Side-chain swaps in a nanobody directed at PI4KG6

The target is phosphatidylinositol 4-kinase gamma 6 (PI4KG6) from Arabidopsis thaliana.

Target sequence: GVEPIPVNGGLGGAYYFRDEKGQSVAIVKPTDEEPFAPNNPKGFVGKALGQPGLKPSVRVGETGFREVAAYLLDYDHFANVPPTALVKITHSVFNVNDGMDGNKSREKKKLVSSKIASFQKFVPHDFDASDHGTSSFPVASVHRIGILDIRILNTDRHGGNLLVKKLDDGGVGRFGQVELIPIDHGLCLPETLEDPYFEWIHWPQASIPFSEEELDYIQSLDPVKDCEMLRRELPMIREACLRVLVLCTVFLKEAAVFGLCLAEIGEMMTREFRAGEEEPSELEMLCIEAKRLTTEQDVLSP

Starting nanobody, numbered sequentially rather than by an antibody scheme: EVQLVESGGGLVQPGGSLTLSCAASGFTVSEDYLAWYRQAPGKKRELVAGIYSGGSTVYMDSVKGRFTISRDNAKNSVYLQMNSLRAEDTAVYYCARGYSWTSLYEEGFDYWGQGTLVTVSS

This is the structural model for those sequences.
Amino acid sequence: GVEPIPVNGGLGGAYYFRDEKGQSVAIVKPTDEEPFAPNNPKGFVGKALGQPGLKPSVRVGETGFREVAAYLLDYDHFANVPPTALVKITHSVFNVNDGMDGNKSREKKKLVSSKIASFQKFVPHDFDASDHGTSSFPVASVHRIGILDIRILNTDRHGGNLLVKKLDDGGVGRFGQVELIPIDHGLCLPETLEDPYFEWIHWPQASIPFSEEELDYIQSLDPVKDCEMLRRELPMIREACLRVLVLCTVFLKEAAVFGLCLAEIGEMMTREFRAGEEEPSELEMLCIEAKRLTTEQDVLSP
Amino acid sequence: EVQLVESGGGLVQPGGSLTLSCAASGFTVSEDYLAWYRQAPGKKRELVAGIYSGGSTVYMDSVKGRFTISRDNAKNSVYLQMNSLRAEDTAVYYCARGYSWTSLYEEGFDYWGQGTLVTVSS
């Protein structure tokens, strides 16, 4: 292939890898080039790997396994997450800043940029959802992406990370059908319940009740098996992240059985601001009350 | 604050066994990444074995099948069982805490124990 091209947008390091014809085939994001990470190429340095990052509950250097986790949790490609893997890759294009890390990392720098990175299949697309009216989005696509976002407590689902691909159906001049592709899952699975960001809450599709197919999919989810799979495939994943996944999946399953739509579930997970202060979400309050009842039950049991 | 205290080192014959212990305080071993490193005289400090938050383990190739890292969450401790010891295993062994999962690959640890000497001699 040809020389990878650094991506200009965003706060971290990212690279388009291309085939021999110059067409993008993958986007690669080294973990040490994240915002605040030592080798960030855009000047956003100053923290060590493992310290709190852009989100307090997502540590610097740990968005790569979250990208992979979102893909692995997307059984049967239900939400259409592009194939993603965590790789060790060597390339001179990767950024190395002077004075990074202590004595031991100096030897690795001499041999060039072998890095751990997320490697995601590039999906050709026409625009993102921030540049497109949302009313034409298929209800099922919005629901499927929303189901994933709830499970992983995505803190960053804005229109800029939903790719839109026009489908060529031969109906020139008709309403264009579109395919939605969710990307940029590095700020999911926080270590604690945190305020999510679900732009789709306000979209009309989110207020439509789940279909039978969607309800069957939700009820088939098994957070214990999810955690077993993630521990096997991503052994570095923190148990705190897995606890969040369990809580959100259980909540989704119970809320869907109760009859709540996507928007209502998302609202219950979202914190509100009142008098300039952030208040716990309804989900957070349910967890606080459940913990209180468990403690009282233990005291009353003997 | 954060402290790591190794014990269990000593003199042992080739083919023998030792168990190293690392008592941790100031943090919870099940929520972080822990590793054993070793440094032989005149050599660089190297990763021997590591354990992730969820209990998964990694080992350097030369110790696979001979060494086992484990932890006891109730005692907030990490162990290194060393079997079939060889002369080249002679080193000072350090318990270390990593902030990031990449620390198990990059040796960028902030907290280290004092070290315990293991001598394997015929």

All structures and binding outcomes described here are computational estimates, and none has been measured.

1. The starting nanobody, the initial reference, receives R97A+S103E in CDR3, where neither original residue touches the target consistently. Predicted affinity decreases, and the swaps are dropped. The variant cannot be placed reliably on the target, so contacts offer no explanation and neither swap can be singled out.

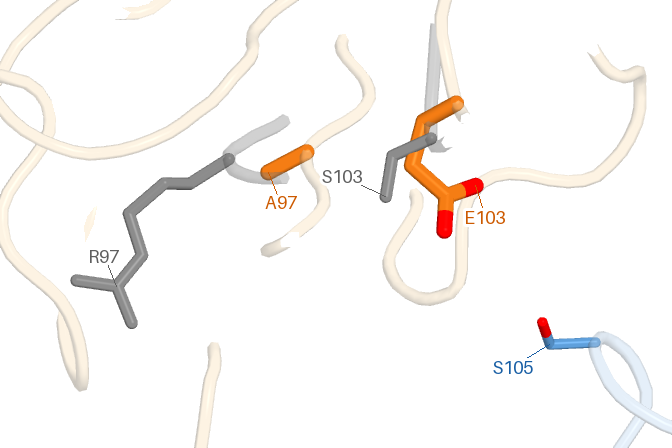
Binder swaps S103E and R97A with target S105, with old side chains gray, new ones orange and the target's residues blue. The close-ups each come from a single predicted structure, whose polar contacts are dashed; the text follows the consensus of the predictions, so the two can differ.

2. V29F+R97A+E107Q alters one CDR1 and two CDR3 residues, all without steady target contacts. The predicted effect is strongly negative, and the reference stands. No dependable binding geometry emerges. The bulkier phenylalanine might distort CDR1, but its effect cannot be separated from the others.

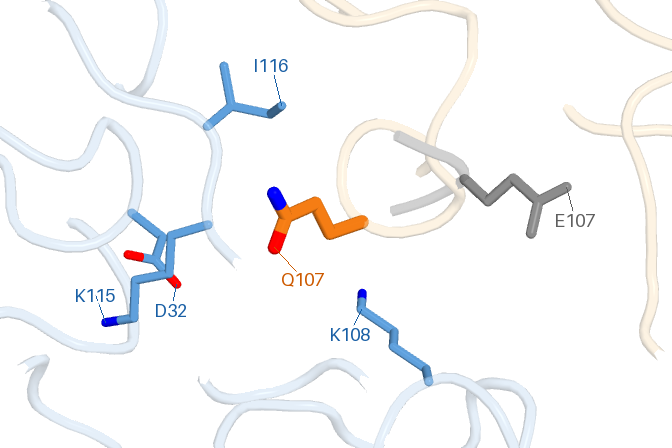
Binder swap E107Q with target D32, K108, K115 and I116, the old binder superimposed on the new pose.

3. In D32N+R97A+E106Y, only binder D32 in CDR1 has existing partners, forming salt bridges with target loop residues R59 and R238. Predicted affinity increases, and the variant becomes the reference. Binder N32 hydrogen-bonds to target R59, while binder Y106 rests against target strand residue I116 and hydrogen-bonds to its backbone. Binder A97 has no steady partner, and Y33 and S53 lose hydrogen bonds to target R238 and E239, respectively. An aromatic ring plausibly suits the hydrophobic isoleucine better than glutamate does, although this trial does not isolate it.

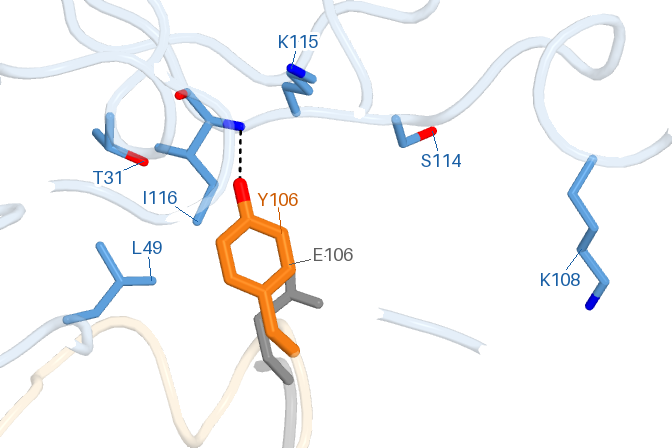
Binder swap E106Y with target T31, L49, K108, S114, K115 and I116.

4. N32D alone replaces the binder asparagine that hydrogen-bonds to target R59. The predicted effect is probably negative, so asparagine stays. The aspartate only grazes target R238 and does not recover its earlier salt bridges, suggesting that a complementary charge need not outperform a neutral hydrogen bond here.

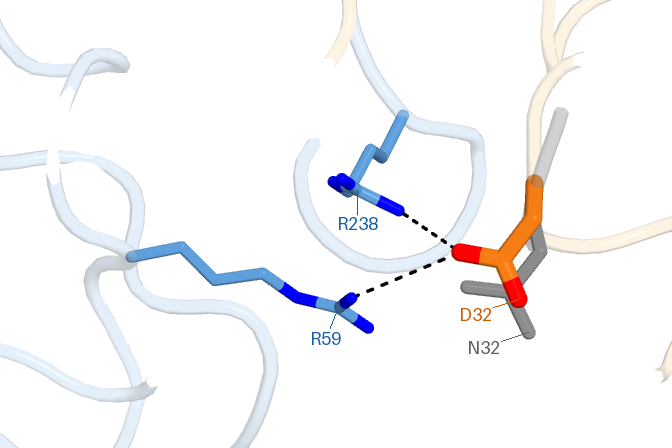
Binder swap N32D with target R59 and R238.

5. E31D shortens a CDR1 side chain that, in the reference, only brushes target R59 and R238. Predicted affinity increases slightly, and the swap is carried forward. Binder D31 hydrogen-bonds through its backbone to target R238, and binder E107 gains a salt bridge with target K110. Neither contact uses the new side chain, so the benefit may come from a small shift in fit.

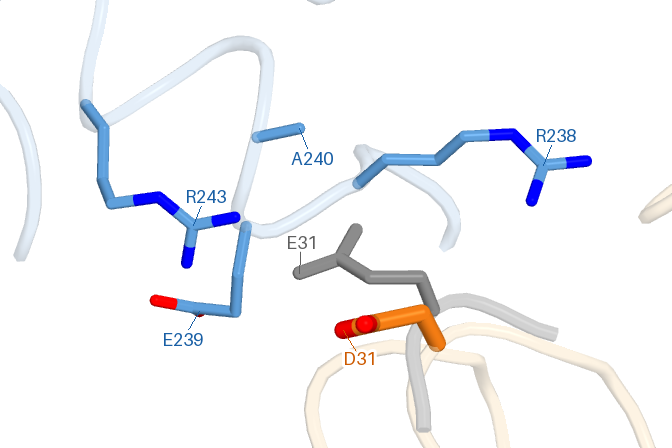
Binder swap E31D with target R238, E239, A240 and R243.

6. D31E+N32D+L104F changes binder D31, whose backbone bonds to target R238; binder N32, now only marginally touching target R59 and R238; and CDR3 residue L104, which has no steady partner. The combination is predicted to be neutral and is not kept. Binder E31 retains the backbone bond, and D32 forms salt bridges with both target arginines. Offsetting losses may explain the result: binder S53 gives up hydrogen bonds to the backbone of target M236 and I237, and binder E107 loses its salt bridge.

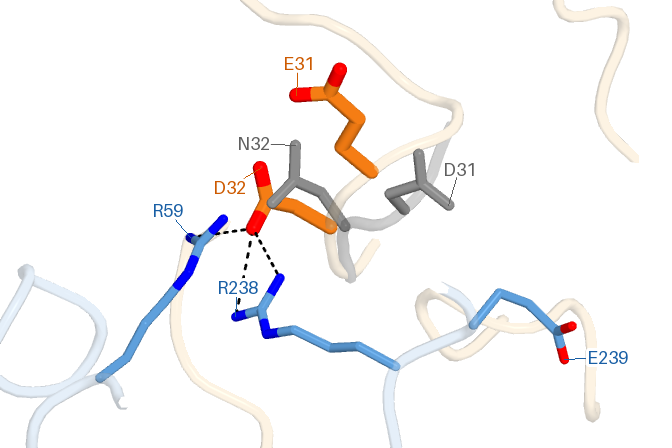
Binder swaps D31E and N32D with target R59, R238 and E239.

7. W101M+T102V changes adjacent CDR3 residues. Binder W101 lies against target T31, F65, I116 and M236 and hydrogen-bonds to the backbone of G61, while binder T102 skims target T31, L49 and G61. Predicted affinity decreases sharply, leaving the reference in place. The variant has no trustworthy placement. Methionine lacks the broad ring and NH donor of tryptophan and probably fills this largely hydrophobic site poorly, though T102V may contribute.

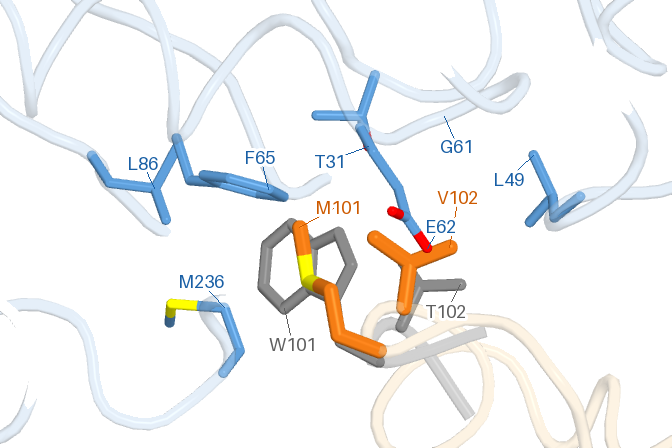
Binder swaps W101M and T102V with target T31, L49, G61, E62, F65, L86 and M236.

8. S56E+M60A+L104F replaces CDR2 residue S56, which sits against target P235, along with framework M60 and CDR3 L104, which lack stable contacts. The set is predicted to be strongly deleterious and is discarded. New contacts cannot be assigned with confidence. A longer, charged side chain may be poorly accommodated beside the nonpolar proline, but S56E is not tested alone.

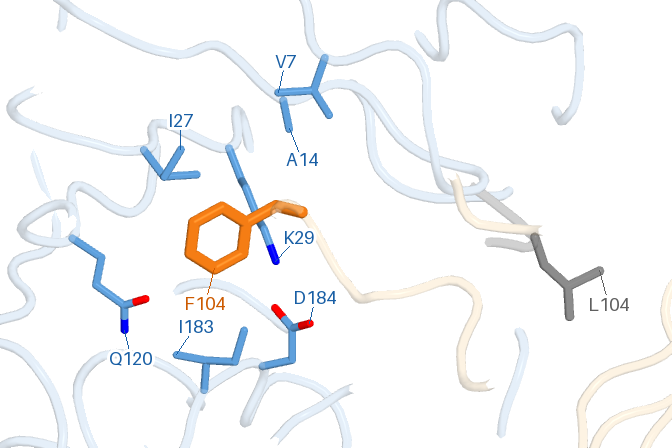
Binder swap L104F with target V7, A14, I27, K29, Q120, I183 and D184, the old binder superimposed on the new pose.

9. N32Y+Y52V+S100L spans all three CDRs. Binder N32 lightly touches target R59 and R238, binder Y52 covers target P235 and M236, and binder S100 meets target L49. The predicted effect is large and negative, and the reference is retained. The complex is too uncertain to interpret. Loss of aromatic packing at position 52 and crowding at 32 or 100 are all possible causes.

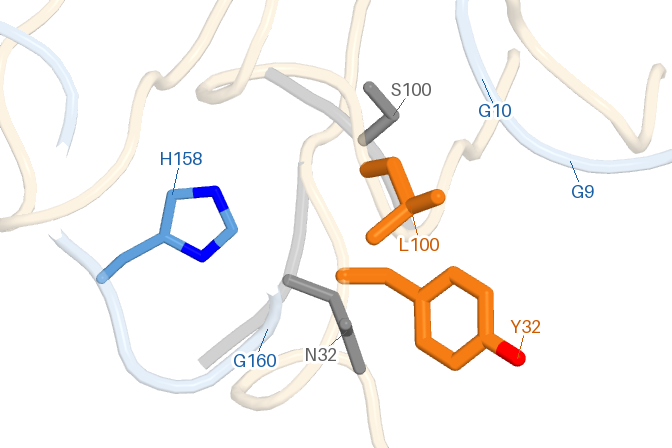
Binder swaps S100L and N32Y with target G9, G10, H158 and G160, the old binder superimposed on the new pose.

10. D31E+M60A+L104F lengthens binder D31, whose backbone bonds to target R238, and changes two residues without steady contacts. The combination is predicted to be slightly beneficial and becomes the reference. Binder E31 now lies along target R238, E239 and A240, hydrogen-bonds to the backbone of the latter two, and forms a salt bridge with target R243. Its own backbone bonds to target R59. Binder A60 and F104 remain unengaged. Glutamate seems to suit the start of this target helix, where backbone NH groups can receive a carboxylate, although the credit cannot be apportioned. Tolerance of M60A+L104F here also points to S56E as the likely liability in trial 8.

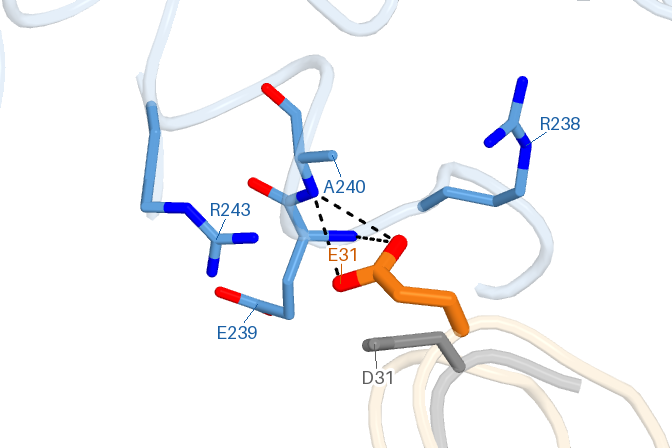
Binder swap D31E with target R238, E239, A240 and R243.

11. E31D+N32D alters binder E31, which engages that helix, and binder N32, again hydrogen-bonded to target R59. Predicted affinity decreases, and neither swap is adopted. Binder D31 has just a backbone bond to target R238, while binder D32 forms salt bridges with target R59 and R238. These apparently fail to compensate for the lost helix contacts and the lost bonds from binder S53 to target M236 and I237.

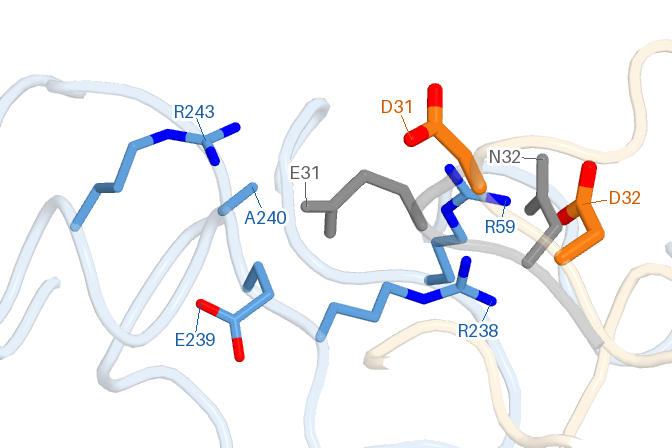
Binder swaps E31D and N32D with target R59, R238, E239, A240 and R243.

12. E31D+L34M shortens the helix-contacting glutamate and replaces L34, a CDR1 residue with no steady partner. Predicted affinity is essentially unchanged, and the reference stays. Binder D31 makes only glancing contact with target R59 and R238. Elsewhere, binder E107 meets target L111, and binder K44 approaches the like-charged target K108. The contacts do not explain why losing the glutamate's network costs so little.

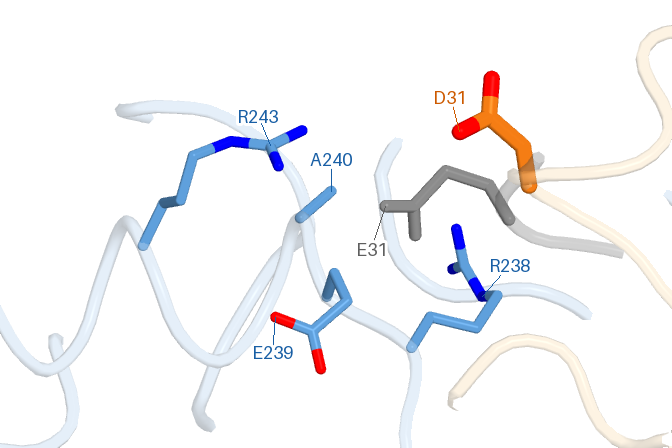
Binder swap E31D with target R238, E239, A240 and R243.

13. E31D+G108S again changes the binder's salt-bridge partner for target R243, together with a CDR3 glycine lacking stable contacts. The pair is predicted to be neutral and is set aside. Binder S108 finds no steady partner, the backbones of binder D31 and Y99 bond to target R238, and binder Y33 settles against that arginine. These contacts may balance those lost by binder residues 31, 32 and 53.

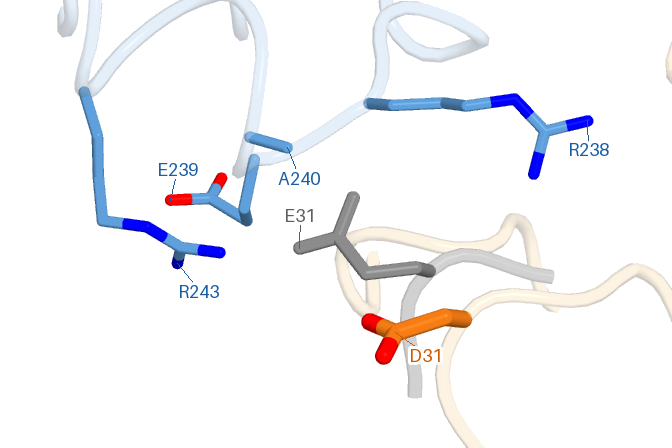
Binder swap E31D with target R238, E239, A240 and R243.

14. E31D+S103T combines the same swap at the target helix with one at CDR3 residue S103, which has no consistent contact. The predicted effect is negative, so the reference holds. Binder D31 forms a salt bridge with target R238 instead of R243 and keeps the hydrogen bonds to the backbone of target E239 and A240, while binder T103 stays unengaged. These contacts give no clear cause, though the branched threonine might disturb CDR3.

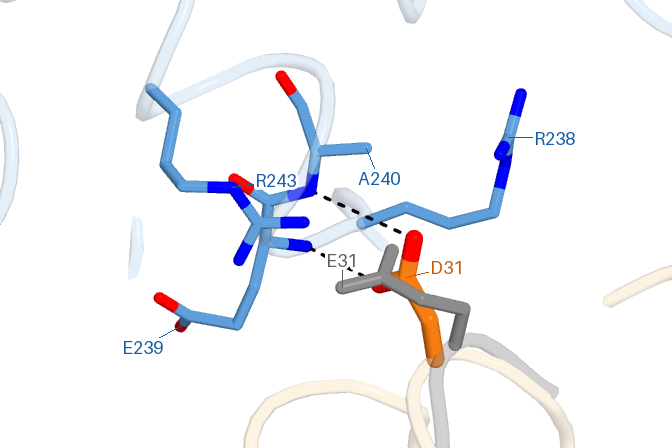
Binder swap E31D with target R238, E239, A240 and R243.

15. V58I enlarges a CDR2 residue that has no steady target contact. The predicted effect is negligible, and the swap is not retained. Binder I58 likewise has no partner. Elsewhere, CDR3 gains contacts with target N103 and K104 while binder E31 loses part of its network, changes that may cancel.

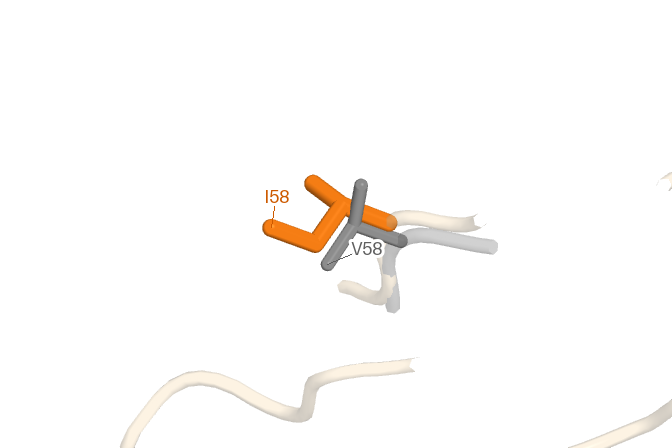
Binder swap V58I, with no target residue near enough to be drawn.

The best design overall comes from trial 10 and carries D32N+M60A+R97A+L104F+E106Y. Its predicted affinity is far higher than that of the starting nanobody, and its interface is modelled with moderate confidence.

Final sequence: EVQLVESGGGLVQPGGSLTLSCAASGFTVSENYLAWYRQAPGKKRELVAGIYSGGSTVYADSVKGRFTISRDNAKNSVYLQMNSLRAEDTAVYYCAAGYSWTSFYYEGFDYWGQGTLVTVSS

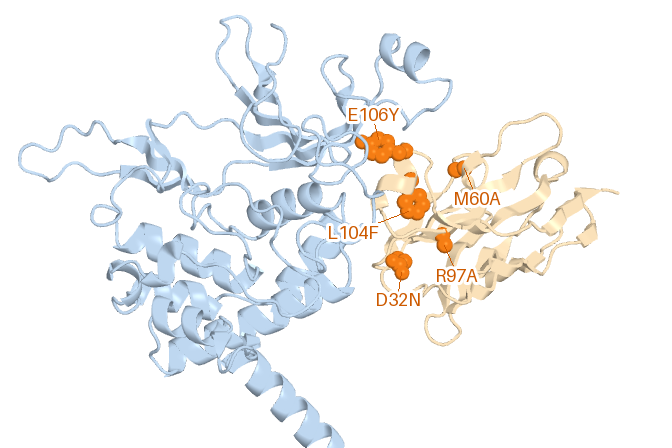
The whole final complex, with the target pale blue, the binder pale orange and side chains that differ from the start as orange spheres.

The predictions favor an aromatic CDR3 against this target. Binder W101 occupies the site lined by target F65, L86, I116 and M236 and bonds to the backbone of G61, while binder Y105 and Y106 cover target I116. In CDR2, the favored design keeps an aromatic Y52 against target P235 and M236 and a small, polar S53 bonded to the backbone of the same loop. In CDR1, it places an acidic residue at position 31, near target R238 and R243, where glutamate can make richer contacts but does not consistently outperform aspartate. At binder position 32, neutral asparagine is probably preferable to aspartate despite the nearby target arginines.

The predictions argue against shrinking binder W101 or Y52, introducing glutamate at 56, or adding bulk at 29, 32, 100 or 103, although each of these warnings rests on combined swaps. They also give no reason to pursue extra salt bridges at the expense of hydrogen bonds to the target backbone.